Substitutions in a minibinder against an Aeromonas nucleoside-diphosphate sugar epimerase/dehydratase

Target sequence: MTHYNLFESAPCCIHLFSFLEFLREQKKIDFMPHSRLDTKGLGRKMLIFGAGEAGKKVHDILKNKYIIMAFVDNDATKHDDILNGLPIISPRTIANIDFDVIYIASQYRKEIYCQLIDDIGIEPKKLIF

Starting binder sequence: QSVQEWFFSMSEREQRRLFREGMRVLLGEEYGEEAAEEGLSEEEFERQFRAMRRRMRRLLAAQ

Modelled complex:
């Protein structure tokens, strides 16, 4: 039995989200240059969680750096649609896909972050928000 | 429970481990997997950990 994952339980998930937000703010002020969208992760496979306006913008910004495989959205009415030439898929299928990272492009970032960790079991290191 | 209260409920050793993992995530986002694995030098890690911890302490005192 894994005794302590640094990222435990639902309260831990919420606190981890807040801690990472805090570190990003510190990074902007005290630690090092920052640009979440200037990542040098060329060639990594990405899913974009959020098939709305934010997701479209993230796709436009990152399509030259990442291999963007699909959009993911909780809204089942979108799951048969194509956005920016890519399928919109159900979160239920994420576990069956060979991806490197998920970019959370939604105003509901905290809720989706916890959904991905608690319900789907994605490692926090694979999540960008 | 605020993130400050949660953070200081841990031992300093666990705070360092959390900070190391958090920096691994942020370095990976900004500079890629190789930078995340390399991490900060020991000297820079200690400097940044102490700075972060002091700021967290200030926020706790202000709430």
């Amino acid at each position: 039995m894994t005794h302590y994952n640094l990222f435990e339980s639902a309260p831990c998930c919420i606190h981890l989200f807040s801690f990472l937000e805090f570190l990003r703010e510190q990074k902007k002020i005290d630690f090092m240059p920052h640009s979440r969208l200037d990542t040098k992760g060329l060639g990594r496979k990405m899913l974009i969680f959020g098939a709305g306006e934010a997701g479209k913008k993230v796709h436009d910004i990152l399509k030259n750096k990442y291999i963007i495989m699909a959009f993911v959205d909780n809204d089942a009415t979108k799951h048969d649609d194509i956005l920016n030439g890519l399928p919109i898929i159900s979160p239920r299928t994420i576990a069956n896909i060979d991806f490197d990272v998920i970019y959370i492009a939604s105003q509901y970032r905290k809720e989706i972050y916890c959904q991905l960790i608690d319900d789907i079991g994605i490692e926090p290191k694979k999540l960008i928000f | 429970q605020s993130v400050q209260e949660w953070f200081f409920s841990m031992s300093e050793r666990e705070q360092r481990r959390l900070f190391r993992e958090g920096m691994r995530v942020l370095l990976g986002e900004e500079y890629g997997e190789e930078a995340a694995e390399e991490g900060l030098s020991e000297e820079e890690f200690e400097r940044q950990f102490r700075a972060m911890r002091r700021r967290m302490r200030r926020l706790l005192a202000a709430q």

All structures and binding effects described here came from calculation rather than experiment.

Step 1 changed the starting binder, the first reference, from W to T at position 6 and L to N at position 18. W6 in helix 1 had packed against target H15 and F19, and L18 in helix 2 against target L6 and F19. The pair was predicted to destabilize the complex greatly. No reliable pose emerged, probably because smaller, polar side chains covered this hydrophobic patch poorly.

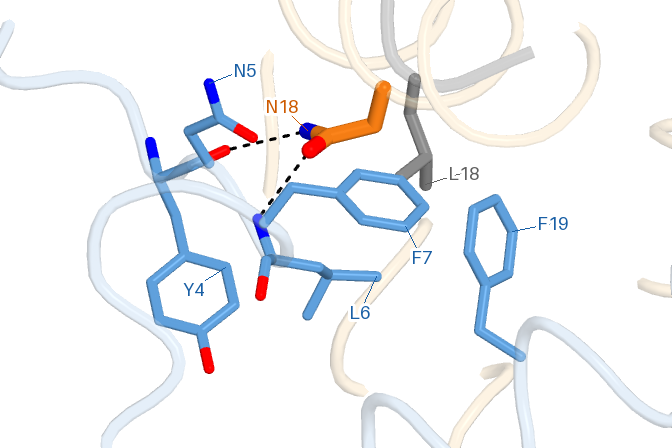
L to N at position 18 near target L6 and F19, with the old side chain gray, the new one orange and target residues blue. Here and below, any dashes link polar atoms that lie close in one sampled model; the text counts only contacts that most of the models share.

Step 2 substituted Q to F at position 48 in helix 4, where the glutamine had only grazed target F31. The variant ranked lower. Its placement was uncertain, and so faint an original contact did not explain the loss.

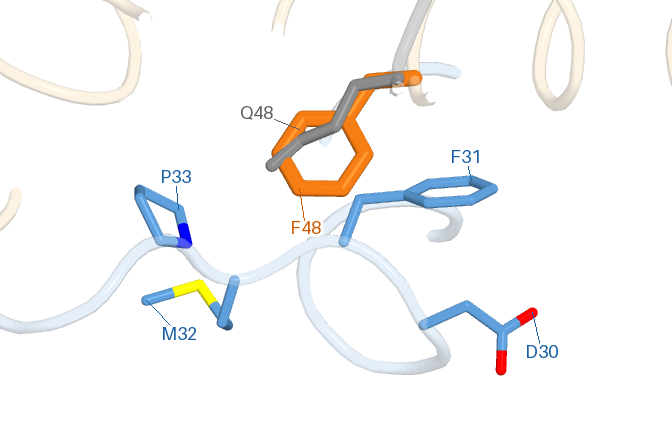
Q to F at position 48, near target D30 and F31.

Step 3 made R to K at position 55, a helix 4 residue lying against target F22 and Q26. The change was predicted to be neutral. K55 still packed on F22 and hydrogen-bonded to Q26, suggesting that either long, basic side chain served.

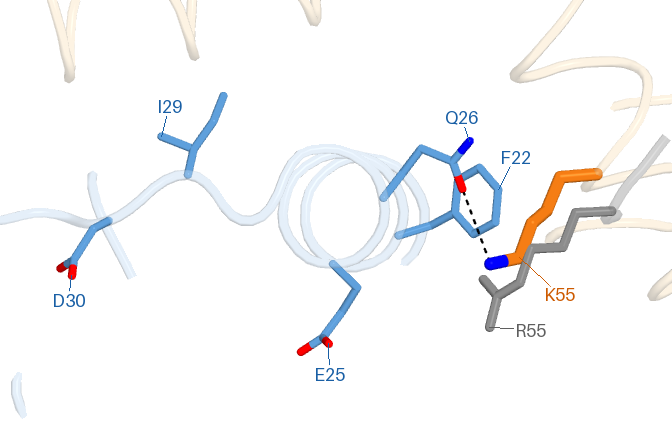
R to K at position 55, with target F22 and Q26.

Step 4 reversed a charge in helix 2 with E to R at position 30, where the glutamate had formed a salt bridge with target K27. Predicted affinity held level. R30 packed against K27 despite their like charges, so the bridge apparently contributed little.

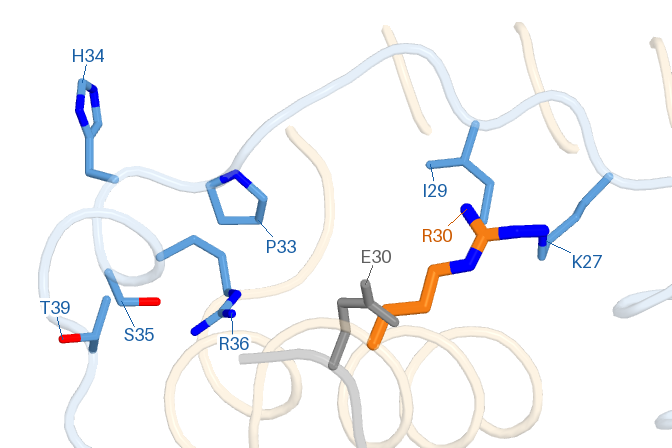
E to R at position 30, beside target K27.

Step 5 combined F to D at position 7 with M to F at position 56. Both original residues had touched target F19, and M56 also met target F22. Predicted affinity fell sharply, and no pose was dependable. A charge against an aromatic surface or crowding by the new ring could have been responsible.

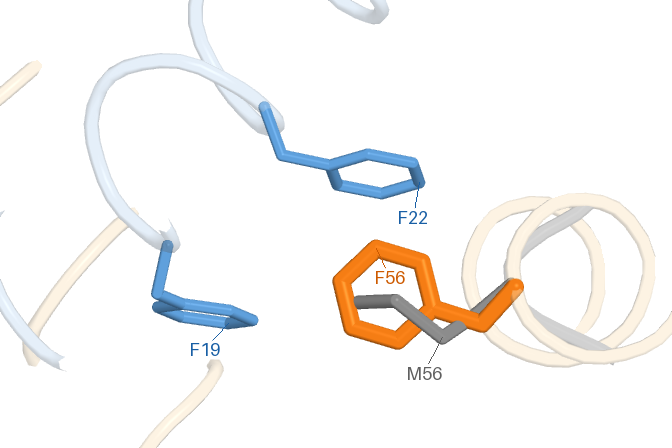
M to F at position 56, overlaid on the earlier pose with target F19 and F22.

Step 6 introduced Y to W at position 31, Q to L at position 48 and A to L at position 51. The old residues had made only marginal contacts, Y31 with target P33 and K40, Q48 with target F31, and A51 with target Q26. The set was predicted to be deleterious. With the pose unresolved, the cause remained unclear.

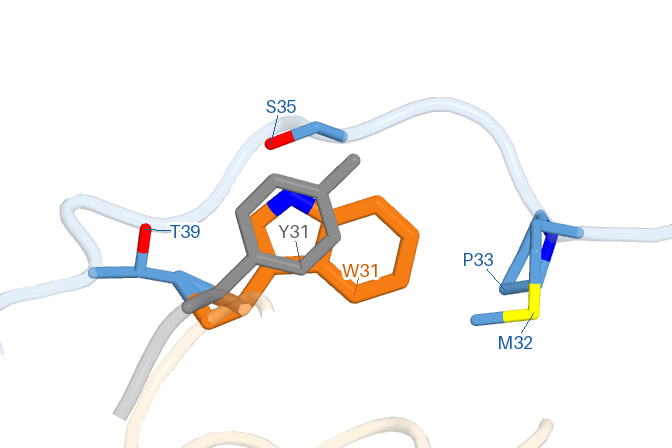
Y to W at position 31, near target P33 and T39.

Step 7 paired G to E at position 28 with M to V at position 56. G28 had brushed target R44, while M56 had rested on target F19 and F22. The variant ranked far lower and could not be placed reliably. Valine may have lacked methionine's reach, although the glutamate could also have been at fault.

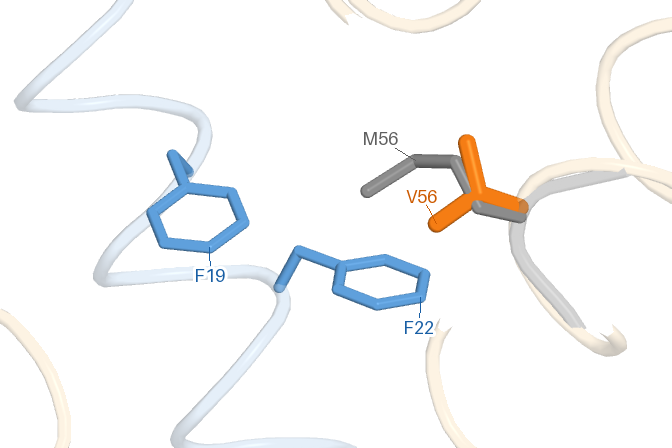
M to V at position 56, overlaid on the earlier pose with target F19 and F22.

Step 8 made W to H at position 6, L to I at position 26 and E to Q at position 30. W6 had contacted target H15 and F19, L26 target L23 and R24, and E30 target K27. These were predicted to destabilize the complex, and the pose was uncertain. Since charge reversal at position 30 had been tolerated, altered packing at 6 or 26 seemed the likelier cause.

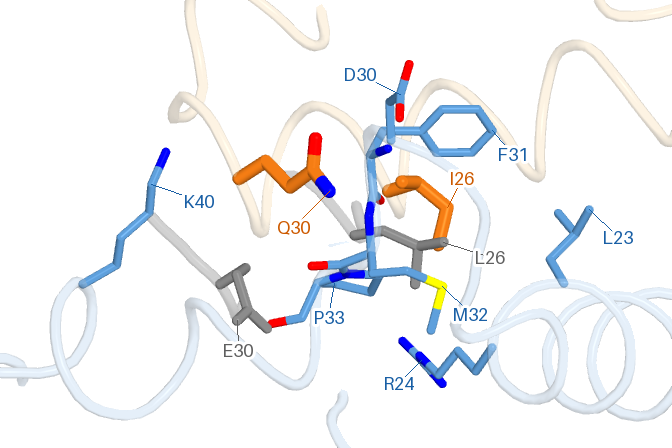
L to I at position 26 and E to Q at position 30, near target L23, R24 and K40.

Step 9 combined L to M at position 27, which had no persistent target contact, with M to I at position 56, over target F19 and F22. Predicted affinity fell, with no trustworthy pose. Ring-bearing and branched replacements of M56 had all accompanied losses, hinting that its flexibility mattered, though none was tested alone.

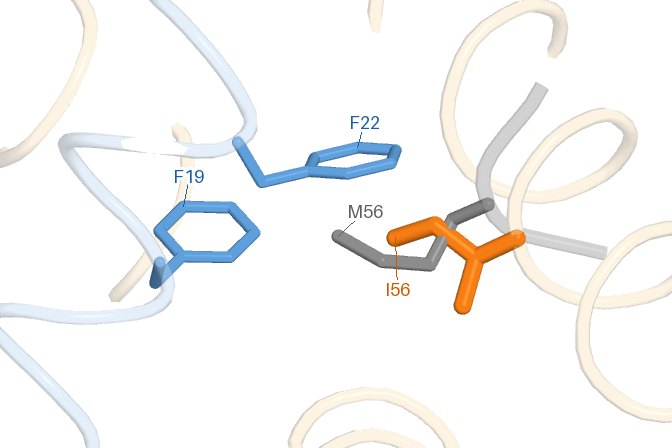
M to I at position 56, with target F19 and F22.

Step 10 made G to S at position 28 and E to P at position 29 in helix 2. G28 had lightly touched target R44, and E29 had formed a salt bridge with target R24 and packed on target I128. The pair was predicted to be beneficial and became the reference. The binder shifted, leaving S28 without a stable contact and P29 grazing target Y66, V101 and I128. These sparse contacts did not explain the gain, which may have reflected a stiffer backbone.

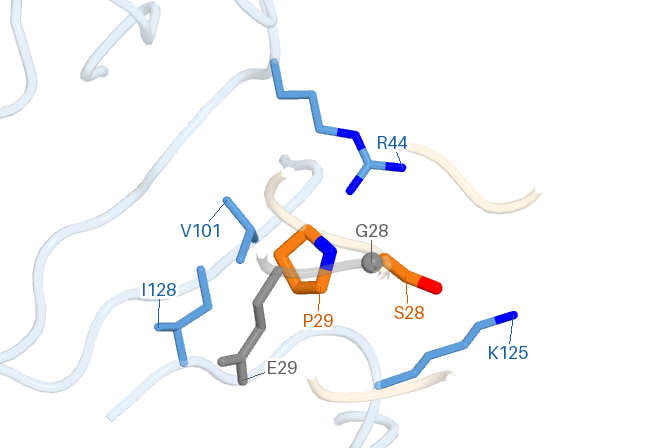
G to S at position 28 and E to P at position 29, with the old binder overlaid on the new pose near target R44, V101 and I128.

Step 11 introduced R to N at position 17 and R to Y at position 55, whose arginines had packed on target Y4 and F22, respectively. The ranking was essentially unchanged, and the reference was kept. In a shifted pose, N17 lost its contact while Y55 stayed on F22, consistent with position 55 accepting varied large side chains.

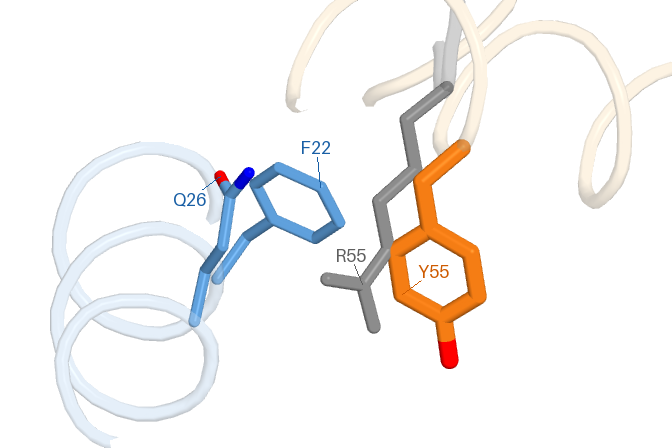
R to Y at position 55, with target F22 and Q26.

Step 12 substituted Q to G at position 48, where the glutamine now hydrogen-bonded to target K27. The change was predicted to be deleterious. The binder moved, and G48 scarcely reached target F31. Loss of the polar side chain was a plausible cause, perhaps compounded by glycine's weak helix propensity.

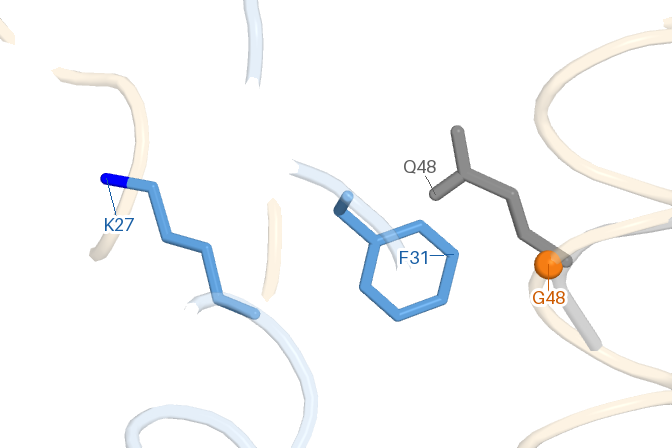
Q to G at position 48, with target K27 and F31.

Step 13 made L to A at position 18 and L to Y at position 26. L18 had packed on target L6 and F19, and L26 on target L23 and R24. The variant ranked lower. In the altered pose, A18 retained only F19, while Y26 hydrogen-bonded to the target L20 backbone and met target L20, R24 and I29 but not L23. The new bond apparently did not offset the disturbed leucine packing.

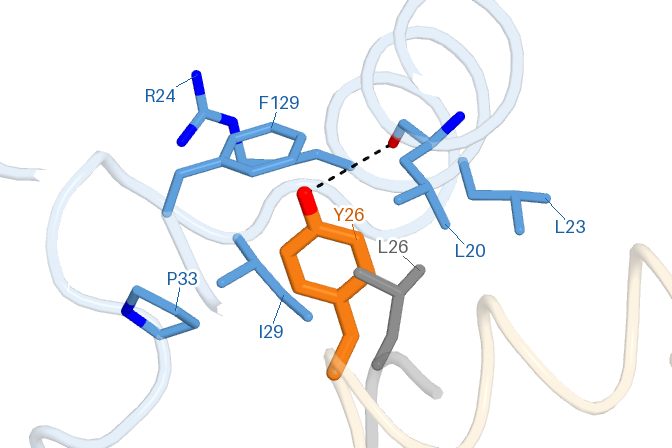
L to Y at position 26, among target L20, L23, R24 and I29.

Step 14 substituted V to L at position 25 in helix 2, where the valine had touched target F7 and K125. This was predicted to stabilize the complex and was carried forward. The pose adjusted, L25 packed against target L16, L20, P124 and K125, and the binder P29 backbone gained a hydrogen bond to target R44. The longer side chain probably filled this largely hydrophobic site better.

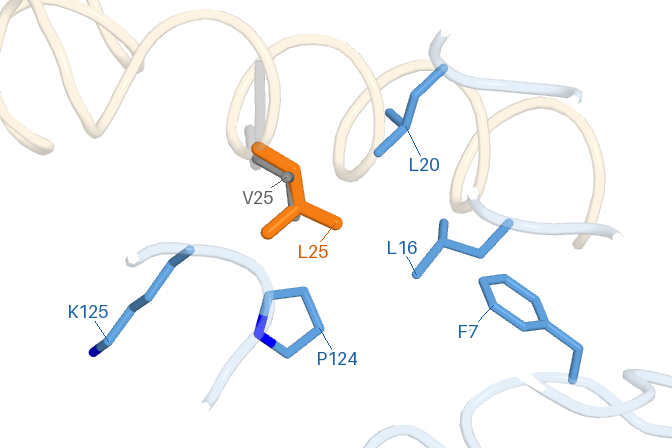
V to L at position 25, among target L16, L20, P124 and K125.

Step 15 combined M to L at position 10, E to Q at position 14 and M to I at position 23. M10, in a loop, had no lasting contact, E14 sat near the like-charged target E8, and M23 touched target K27. Predicted affinity rose, making this the reference. L10 and Q14 both packed on target F7, I23 grazed target L23, and binder E30 gained a backbone hydrogen bond with target G41. Relieved repulsion and added packing may both have helped, but no substitution was isolated.

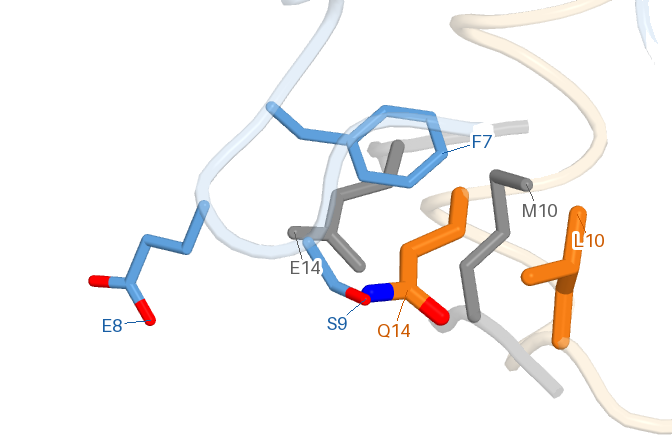
M to L at position 10 and E to Q at position 14, near target F7 and E8.

Step 16 made S to R at position 28, P to E at position 29 and Q to L at position 48. S28 had touched target K125, P29 had lain along target K125 through I128, and Q48 had packed on target F31 and hydrogen-bonded to the target D30 backbone. The set was predicted to be strongly deleterious. No credible pose remained, possibly because both proline packing and glutamine bonding were removed.

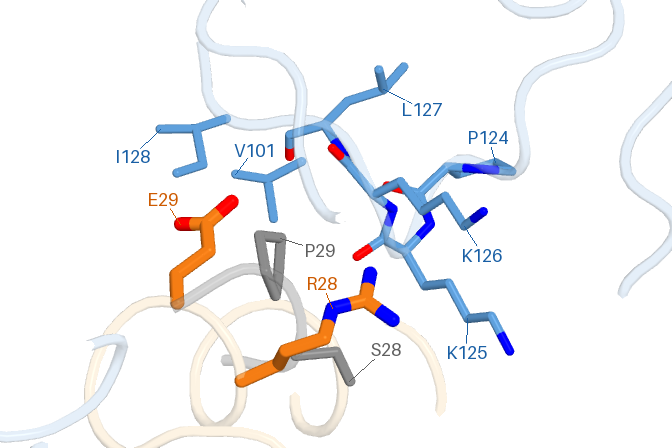
S to R at position 28 and P to E at position 29, overlaid on the earlier pose near target K125 and I128.

Step 17 made Q to L at position 48 alone, at the same contact with target D30 and F31. Predicted affinity dropped steeply. L48 still packed on F31, but the hydrogen bond vanished and the binder shifted. This substitution could by itself account for the preceding loss and, with the phenylalanine and glycine results, suggested a need for glutamine's polar tip.

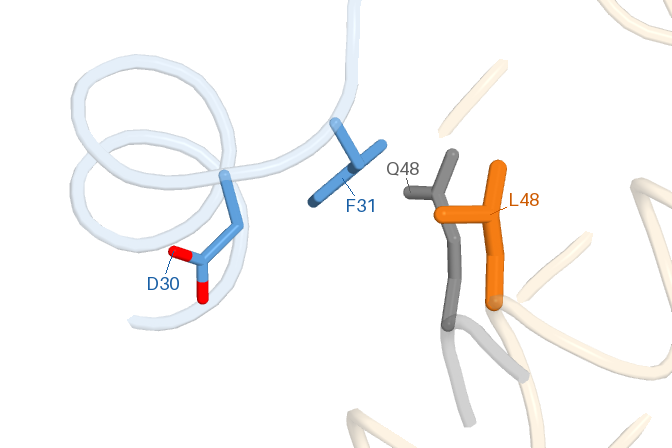
Q to L at position 48, with target D30 and F31.

Step 18 paired F to M at position 19 with G to W at position 32. Binder F19 had packed on target L23 and F31, and G32, in a loop, had skimmed target R44. The variant ranked much lower and had no well-defined pose. Lost aromatic packing or excess bulk in the loop could each explain this.

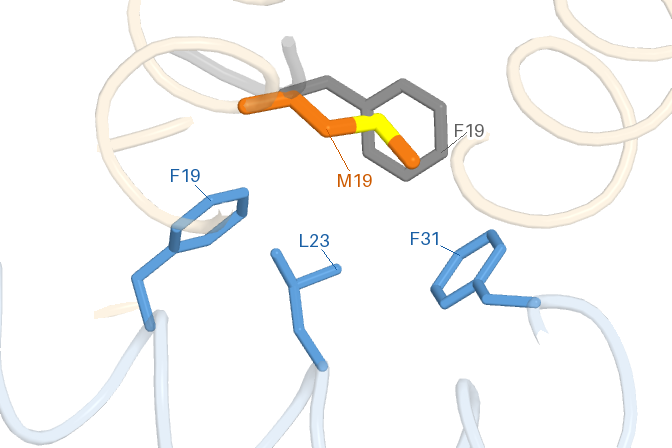
F to M at position 19, overlaid on the earlier pose with target F19, L23 and F31.

Step 19 introduced F to Q at position 7, E to L at position 30 and E to M at position 33. Binder F7 had packed on target F19, E30 had met target G41 and I128, and E33 had formed a salt bridge with target K125. The set was predicted to destabilize the complex severely. Q7 still touched F19, and L30 kept I128 while its backbone bonded to target Y66, but M33 hardly reached K125. Binder Q48 also lost its bond to target D30. The missing ring and polar links probably shared the cost.

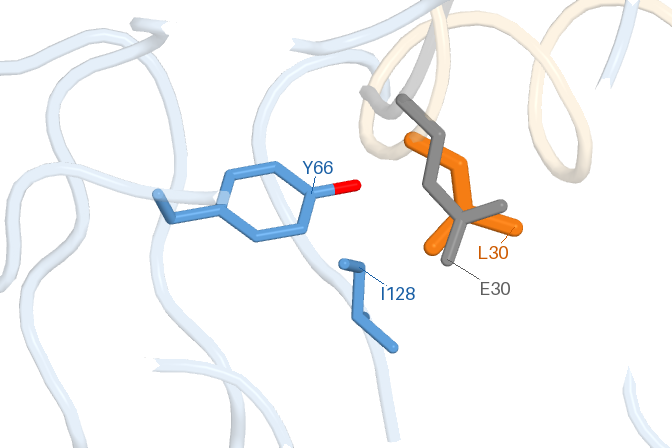
E to L at position 30, with target Y66 and I128.

The best design was the step 15 variant, which carried the substitutions of steps 10, 14 and 15. It ranked far higher than the start, with a confidently modelled interface.

Final binder sequence: QSVQEWFFSLSERQQRRLFREGIRLLLSPEYGEEAAEEGLSEEEFERQFRAMRRRMRRLLAAQ

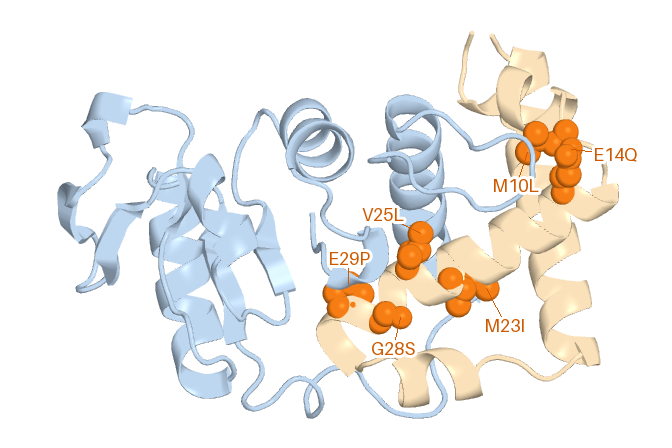
The whole final complex, with the target pale blue, the binder pale orange and side chains differing from the start as orange spheres.

Overall, the predictions favored hydrophobic cover of the target helix bearing F19, F22 and L23, supplied by binder W6, F7, L18, F19, L26 and M56, although these were varied only in combinations. The clearest preferences were leucine at binder position 25, reaching target L16 and L20, and glutamine at 48, bonding to the target D30 backbone. As groups, the predictions also favored binder S28 and P29 beside target K125 through I128, and L10 and uncharged Q14 on target F7 together with I23. Binder E33 opposite target K125 appeared worth retaining, whereas position 55 tolerated arginine, lysine or tyrosine. The predictions argued against small or polar replacements on the hydrophobic face, ring-bearing or branched residues at 56, and nonpolar residues or glycine at 48.